User: Which surface of this Streptomyces acyl carrier protein does my nanobody cover?

Target: MELAVDSEELRTIVAESLELEPEEVGDGDHFAEDLGMDSLMVLEISSRLEQRYSISVKDESIGSVENLTELRGLVESLLAGESAA

Starting nanobody: QVQLVESGGGLVQAGGSLKVSCAASGRLSSSTVMAWFRQAPGKEREFVSGILSNGKAAYADSVKGRFTISRDNTKNTVSLQMDSLKPEDTAVYYCAAYDMEFRDGKWPLLGSYWGQGTQVTVSS

Computed backbone of the complex, before any changes:
Amino acid sequence: MELAVDSEELRTIVAESLELEPEEVGDGDHFAEDLGMDSLMVLEISSRLEQRYSISVKDESIGSVENLTELRGLVESLLAGESAA
Amino acid sequence: QVQLVESGGGLVQAGGSLKVSCAASGRLSSSTVMAWFRQAPGKEREFVSGILSNGKAAYADSVKGRFTISRDNTKNTVSLQMDSLKPEDTAVYYCAAYDMEFRDGKWPLLGSYWGQGTQVTVSS
Repeated sequence: MELAVDSEELRTIVAESLELEPEEVGDGDHFAEDLGMDSLMVLEISSRLEQRYSISVKDESIGSVENLTELRGLVESLLAGESAA
Repeated sequence: QVQLVESGGGLVQAGGSLKVSCAASGRLSSSTVMAWFRQAPGKEREFVSGILSNGKAAYADSVKGRFTISRDNTKNTVSLQMDSLKPEDTAVYYCAAYDMEFRDGKWPLLGSYWGQGTQVTVSS
């Protein structure tokens, strides 16, 4: 269980789901507009994050995230909430 | 309004195969994700596989290579072929429809519809 989110691990998860190389996923790149994320990839990313970090990701959460920076913040928030429980 | 009805569950030996199906009634948009989730006793519901109307599919890592999702848009049905089954695949399998639209550069979930579930049991 990670107490802090490794940005490169997160980039790899996102890249794998988007069928891109990690180097193609910039911190500020728009998942949908720049990187081609579709509605199905939202569920795929959620699944991988839940598995990797042992968290519960509400499906609406990933669909509302614009880029990797925001996703990291979301995952860190979920981990902090789980720890506080 | 969309209604989903699953069928095809049952008992199967480890290493065996099983196909579950989901019939949807109502209108689905092209960006709606038809998906299978599963929930084992004492565990949270987890994503298994999803498919878009254009046939694009995704799989949870735990089932990739063993499960195949397919969609018949004419009959509004989605099927999940499960091969090389393991005892850890034992769960209630739920069909779901995720109504999502592209909006402001994002994919908000507008709503979801769920079936009643079908039991799949894999004995060792």

Expert: It covers the target's helix from S39 to R48, the loop just before it, and patches around A32 and E60 to E66. Numbering is sequential along each chain, not an antibody scheme. Every structure and effect here comes from a computed assessment of the interface, not a measurement.

User: What do the replacements V33M and W107V do?

Expert: The variant ranks worse than the start. In CDR1, M33 keeps valine's contacts with target S39, L40 and L43. In CDR3, W107 lies against target M37, D38, S39 and V42 and hydrogen bonds to the M37 and G63 backbones, whereas valine reaches only S39. Binder S31 also loses its bond to S39. Removing the large ring is the likelier cause.

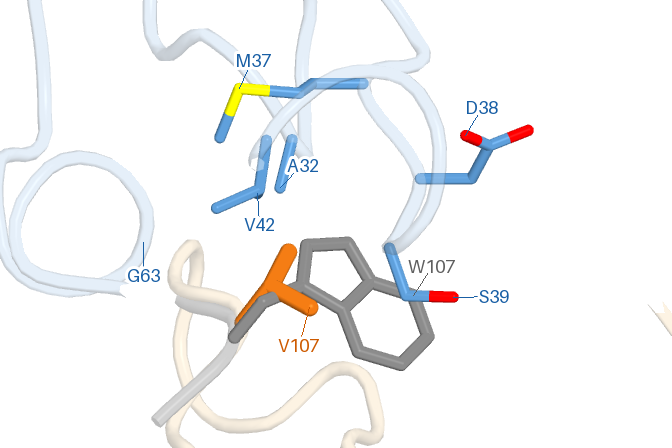
W107V beside target M37, S39 and V42, with the old side chain gray, the new orange and target residues blue. The close-ups each come from a single predicted structure, whose polar contacts are dashed; the discussion ignores those that don't recur across predictions.

User: How about A58M with W107Y?

Expert: That is computed to be unfavorable. In CDR2, M58 adds target M41 to alanine's contacts with L40 and E44, but binder K56 leaves L40. Y107 keeps target D38, S39 and G63 while losing M37 and V42. Either replacement could be responsible.

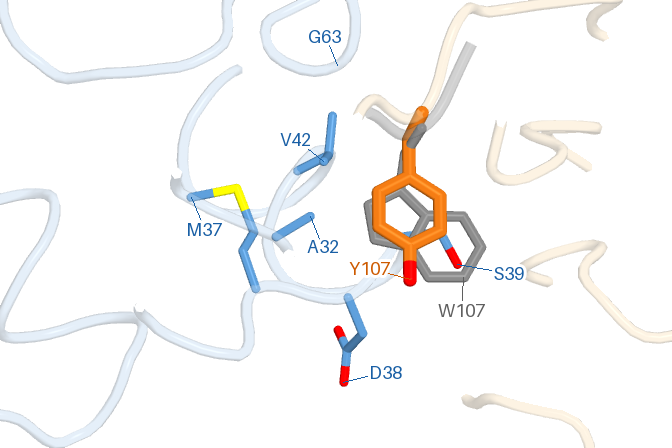
W107Y near target D38, S39 and G63.

User: And W107Y with M100F?

Expert: This pair is predicted to be tolerated, ranking about level, so the start remains the incumbent. In CDR3, F100 meets target S39 and V42 as methionine does. Y107 loses the hydrogen bond to target M37 but here retains tryptophan's packing partners, suggesting that another aromatic ring can serve.

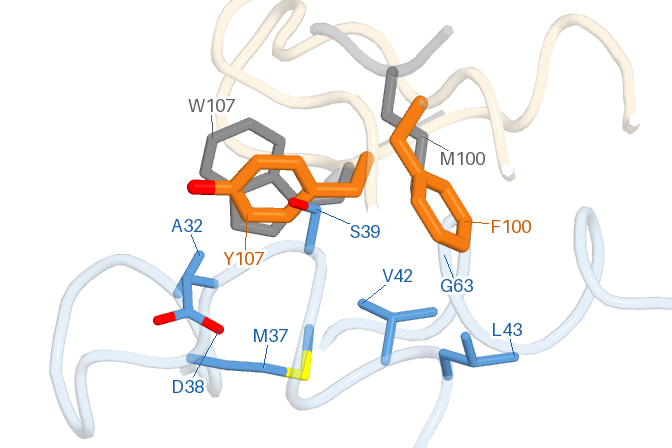
W107Y and M100F with target M37, S39 and V42.

User: What about K56M and W107H?

Expert: They rank far worse. Methionine in CDR2 cannot form K56's salt bridge to target D38, and histidine offers a smaller, more polar ring than W107. No reliable arrangement emerges for this complex, so these explanations rest on the old contacts alone.

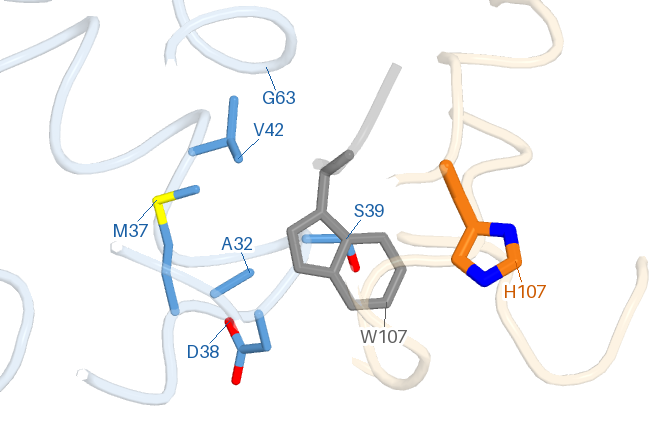
W107H, laid onto the earlier design's pose, near target M37, S39 and V42.

User: What happens with A58T and Y98E?

Expert: The result is computed to be unfavorable. T58 stays against target L40 and forms a hydrogen bond to E44. In CDR3, Y98 rests on target L43, while glutamate finds no consistent partner. Trading hydrophobic cover for a negative charge near an acidic target plausibly outweighs the new bond.

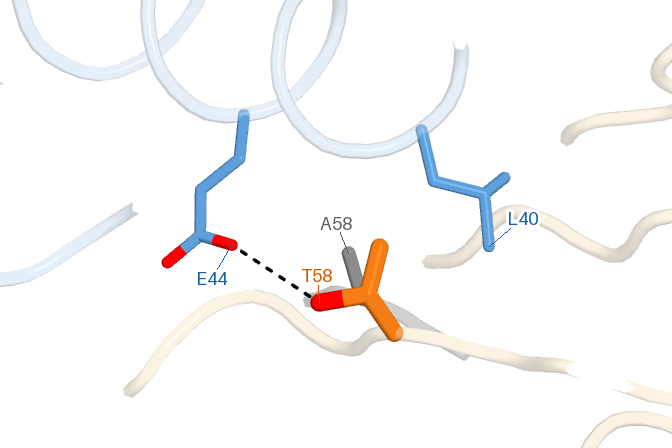
A58T beside target L40 and E44.

User: How do G50E and L52I fare?

Expert: They are predicted to be severely damaging. In the incumbent's CDR2, G50 grazes target L40 and L52 sits against it. The variant cannot be placed with confidence. Forcing a carboxylate beside that leucine may be costly, though the isoleucine could contribute.

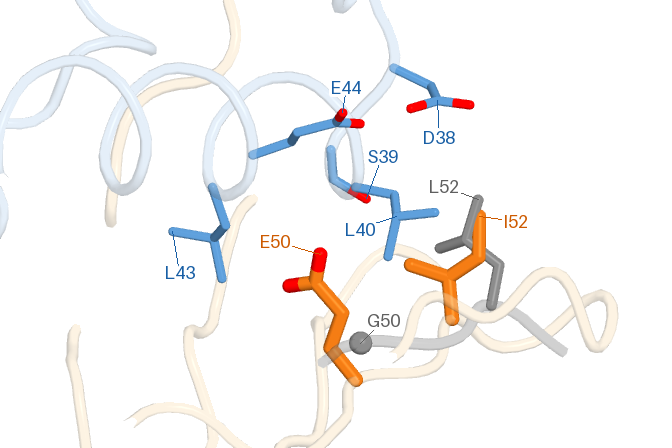
L52I and G50E with target L40, L43 and E44.

User: What about V33A with L52V?

Expert: This variant ranks worse. Binder V33's packing against target S39, L40 and L43 dwindles to faint contact with S39 and L43, and V52 only brushes S39 and L40. Binder M100 gains target L43, but S31 loses its bond to S39. The shorter side chains probably leave the helix poorly covered.

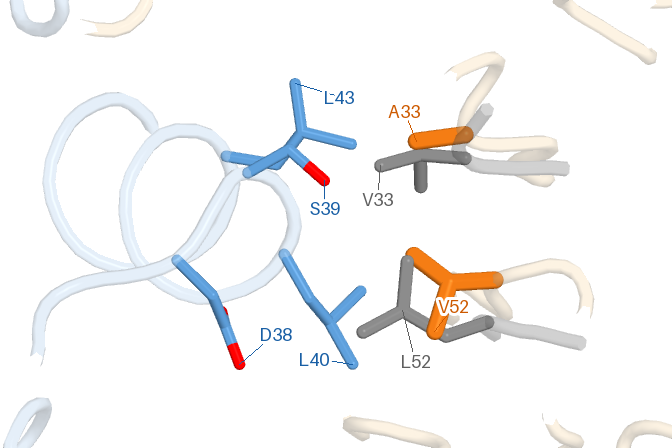
V33A and L52V facing target S39, L40 and L43.

User: And M100F with F102L?

Expert: The pair is predicted to be advantageous and becomes the incumbent. F100 keeps methionine's contacts with target S39 and V42 and adds L43. Nearby in CDR3, L102 only skims target A32, where phenylalanine makes fuller contact. Broader cover of the hydrophobic helix face is a plausible reason, although neither replacement is tested alone.

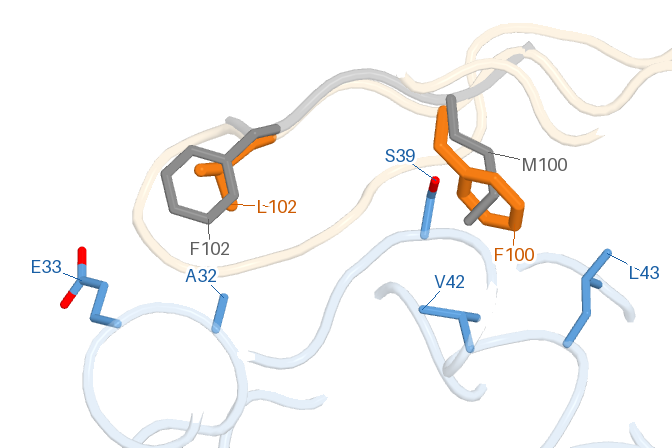
M100F and F102L near target A32, V42 and L43.

User: From there, what do F100S and L102I do?

Expert: They are computed to be unfavorable. I102 regains packing against target A32, but S100 gives up V42 and L43 and hardly reaches S39. Binder F47 and L109 also lose target L43 and E60, respectively. A small polar residue seems a poor substitute on this hydrophobic patch.

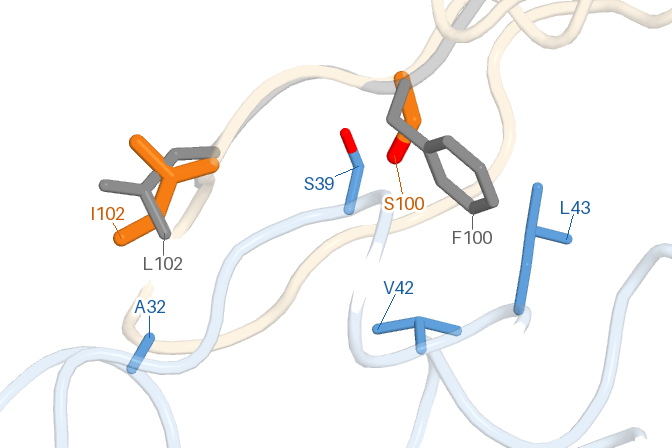
F100S and L102I with target A32, S39, V42 and L43.

User: How about D104L and G105Y?

Expert: That variant ranks far worse. In CDR3, D104 lightly touches target E33 and E66, while leucine has no lasting contact. Y105 settles against target A32, which glycine only grazes, and the nanobody shifts position. Binder W107 gains target F31 and I45, but V33 leaves target L40, and the hydrogen bonds from binder S31 to S39 and binder Y98 to D59 disappear. The replacements may reshape the loop at the expense of the wider interface.

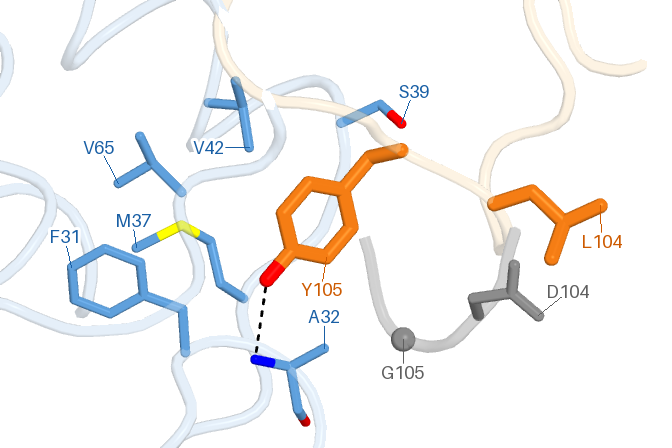
G105Y and D104L, with the old binder laid onto the new pose, near target F31, A32 and M37.

User: What comes of K106D with W107V?

Expert: They are predicted to be strongly damaging. In CDR3, K106 bonds to the backbone of target S64 and lies along E66, whereas aspartate merely brushes A32 and G63 and may be repelled by nearby acids. V107 again retains only target S39, so neighboring anchors are lost together.

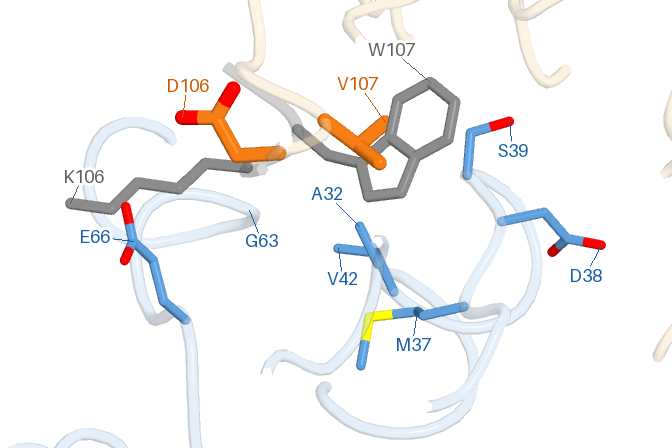
W107V and K106D beside target S39, G63 and E66.

User: And A35L with L52I?

Expert: This ranks worse. At the end of CDR1, L35 makes fuller contact with target L43 than alanine does, but I52 nearly loses leucine's contact with L40. Isoleucine branches closer to the backbone and may fit less well, though its effect is not isolated.

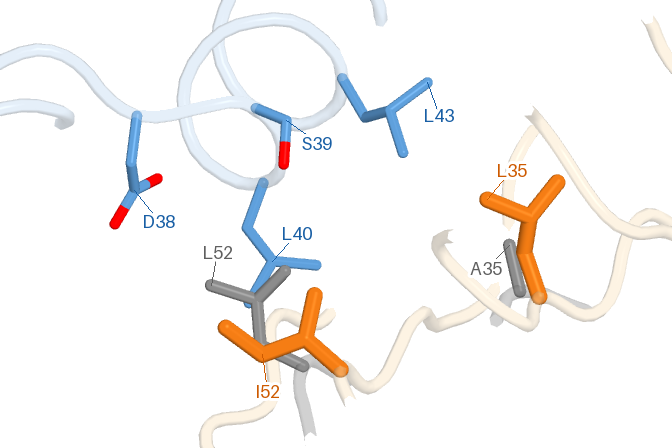
L52I and A35L near target L40 and L43.

User: What do K56R and K106R do?

Expert: They are computed to be favorable, and both join the incumbent. R56 keeps the salt bridge to target D38 and the contact with L40, adding a bridge to E44 and packing against M41. R106 retains the bond to target S64 and gains bridges to E66 and E70. Binder L52 also picks up target D38. Arginine's long reach and broad charged group probably suit these clustered acids, but the credit belongs to the pair.

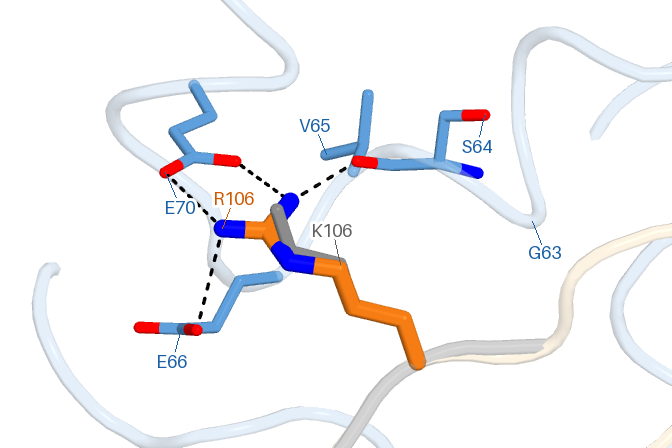
K106R with target S64, E66 and E70.

User: How do A58G and D99E compare with that?

Expert: They rank about the same and are not carried forward. G58 has only faint contact with target L40 and E44, where alanine packs, and CDR3 position 99 has no steady partner with either acid. Alanine's methyl group appears to contribute little.

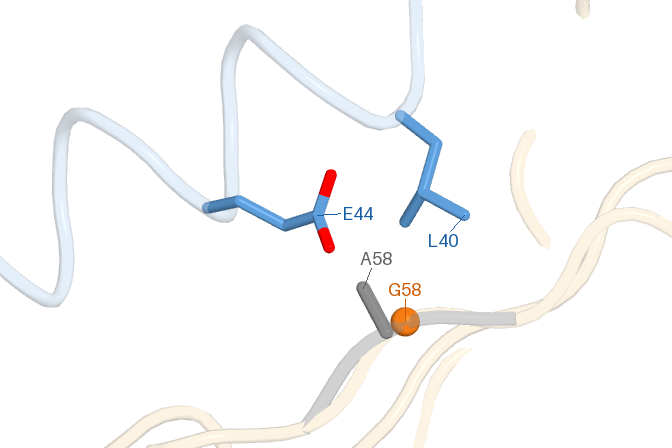
A58G beside target L40 and E44.

User: What about R106K and L109H?

Expert: The combination is predicted to be damaging. K106 keeps the bond to target S64 but loses the salt bridges to E66 and E70. In CDR3, H109 hydrogen bonds to target E60 while giving up leucine's contact with D59. The missing bridges are a likely cost, with histidine's share unresolved.

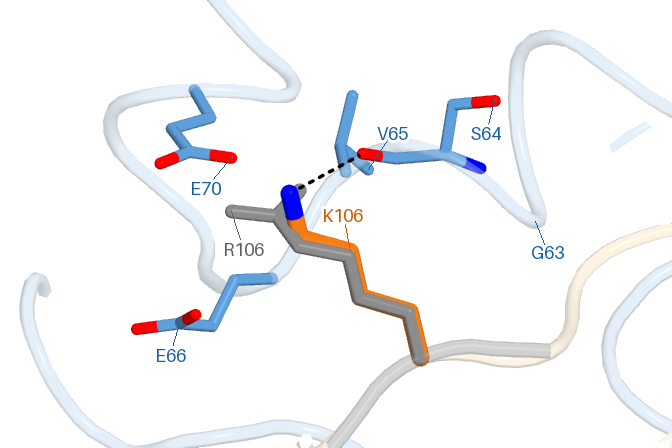
R106K near target S64, E66 and E70.

User: And L52M with G105R?

Expert: The variant ranks worse. M52 meets target D38 and L40 just as leucine does. Where glycine only skims target A32 and E33, R105 hydrogen bonds to H30 and forms salt bridges with E33 and E66. These added contacts do not explain the decline.

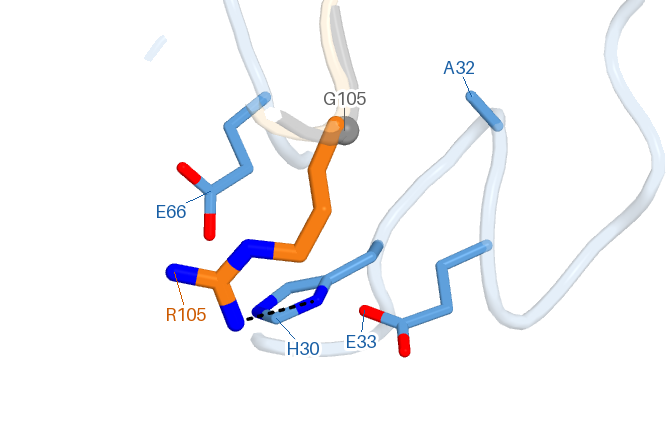
G105R with target H30, E33 and E66.

User: How do G50L and F100L fare?

Expert: They are computed to be unfavorable. L50 reaches target L40 and L43, far more than glycine's light touch, but L100 loses phenylalanine's contact with V42. Binder F47 leaves target L43, A58 leaves L40, and Y98 loses its bond to D59. Bulk at position 50 may displace its neighbors while the smaller residue at 100 covers less.

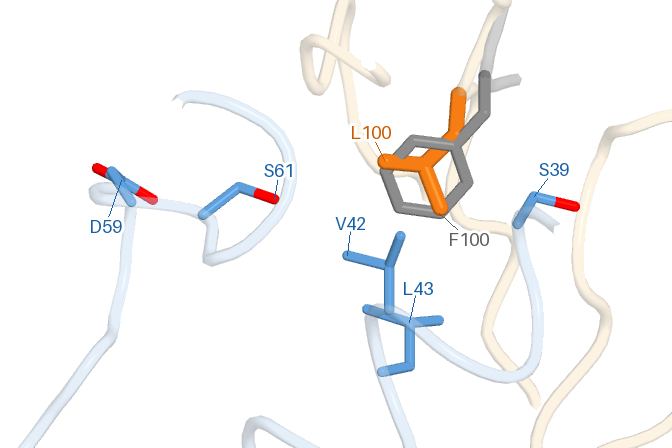
F100L facing target S39, V42 and L43.

User: What happens with R56Y and R106K?

Expert: This pair ranks worse. Y56 only grazes target D38 and L40, losing arginine's bridges to D38 and E44. K106 lies against target S64 and E66 without the hydrogen bond or salt bridges. That fits a role for charge pairing, without showing which site matters more.

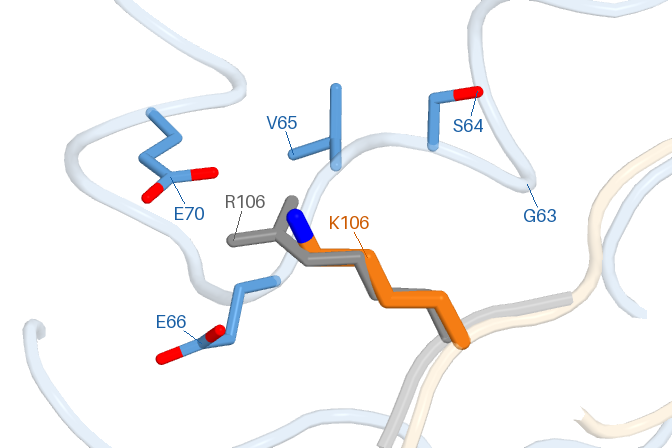
R106K beside target S64, E66 and E70.

User: What about I51Y and G105H?

Expert: They are predicted to be tolerated, with no clear gain, so the incumbent stays. CDR2 position 51 scarcely reaches target L40 with either residue. Unlike glycine, H105 hydrogen bonds to target H30 and E33 and rests against E66. Binder E44 also gains a bond to target S56, yet the extra contacts bring no better rank.

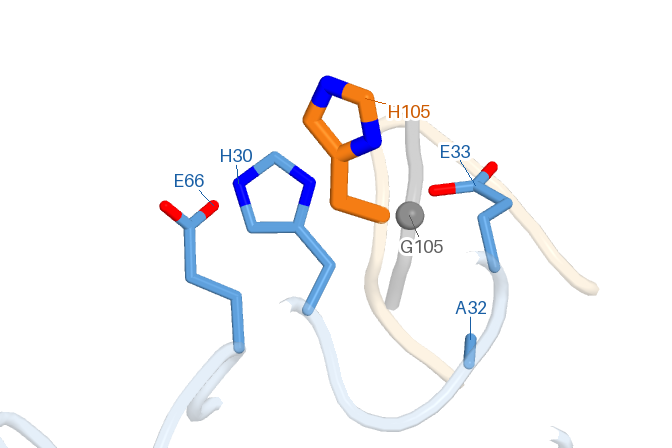
G105H near target H30, E33 and E66.

User: Which design is best overall, and what does this target want?

Expert: The best carries K56R, M100F, F102L and K106R. It ranks far better than the start, and its predicted interface is moderately confident.

Its sequence: QVQLVESGGGLVQAGGSLKVSCAASGRLSSSTVMAWFRQAPGKEREFVSGILSNGRAAYADSVKGRFTISRDNTKNTVSLQMDSLKPEDTAVYYCAAYDFELRDGRWPLLGSYWGQGTQVTVSS

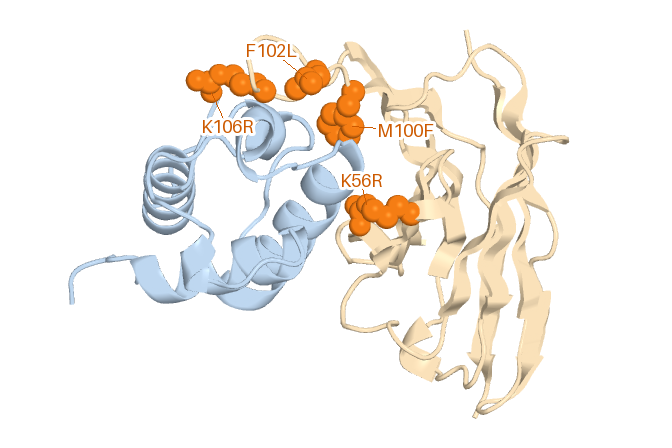
The whole final complex, with the target pale blue, the binder pale orange and side chains that differ from the start as orange spheres.

The predictions favor a hydrophobic center flanked by positive charges. Binder V33, F47, L52, Y98 and F100 cover the target helix around L40, V42 and L43. Position 107 appears to need a large aromatic ring against target D38, S39 and V42, with tryptophan retained and tyrosine tolerated in one pairing. Arginines are favored together at 56, facing target D38 and E44, and at 106, facing E66 and E70.

Because the replacements come in pairs, lessons about single positions remain inferences. The predictions argue against shrinking the central side chains, enlarging binder G50, or putting acids at 98 and 106. They also give no reason to replace binder G105, where added contacts never come with a better rank.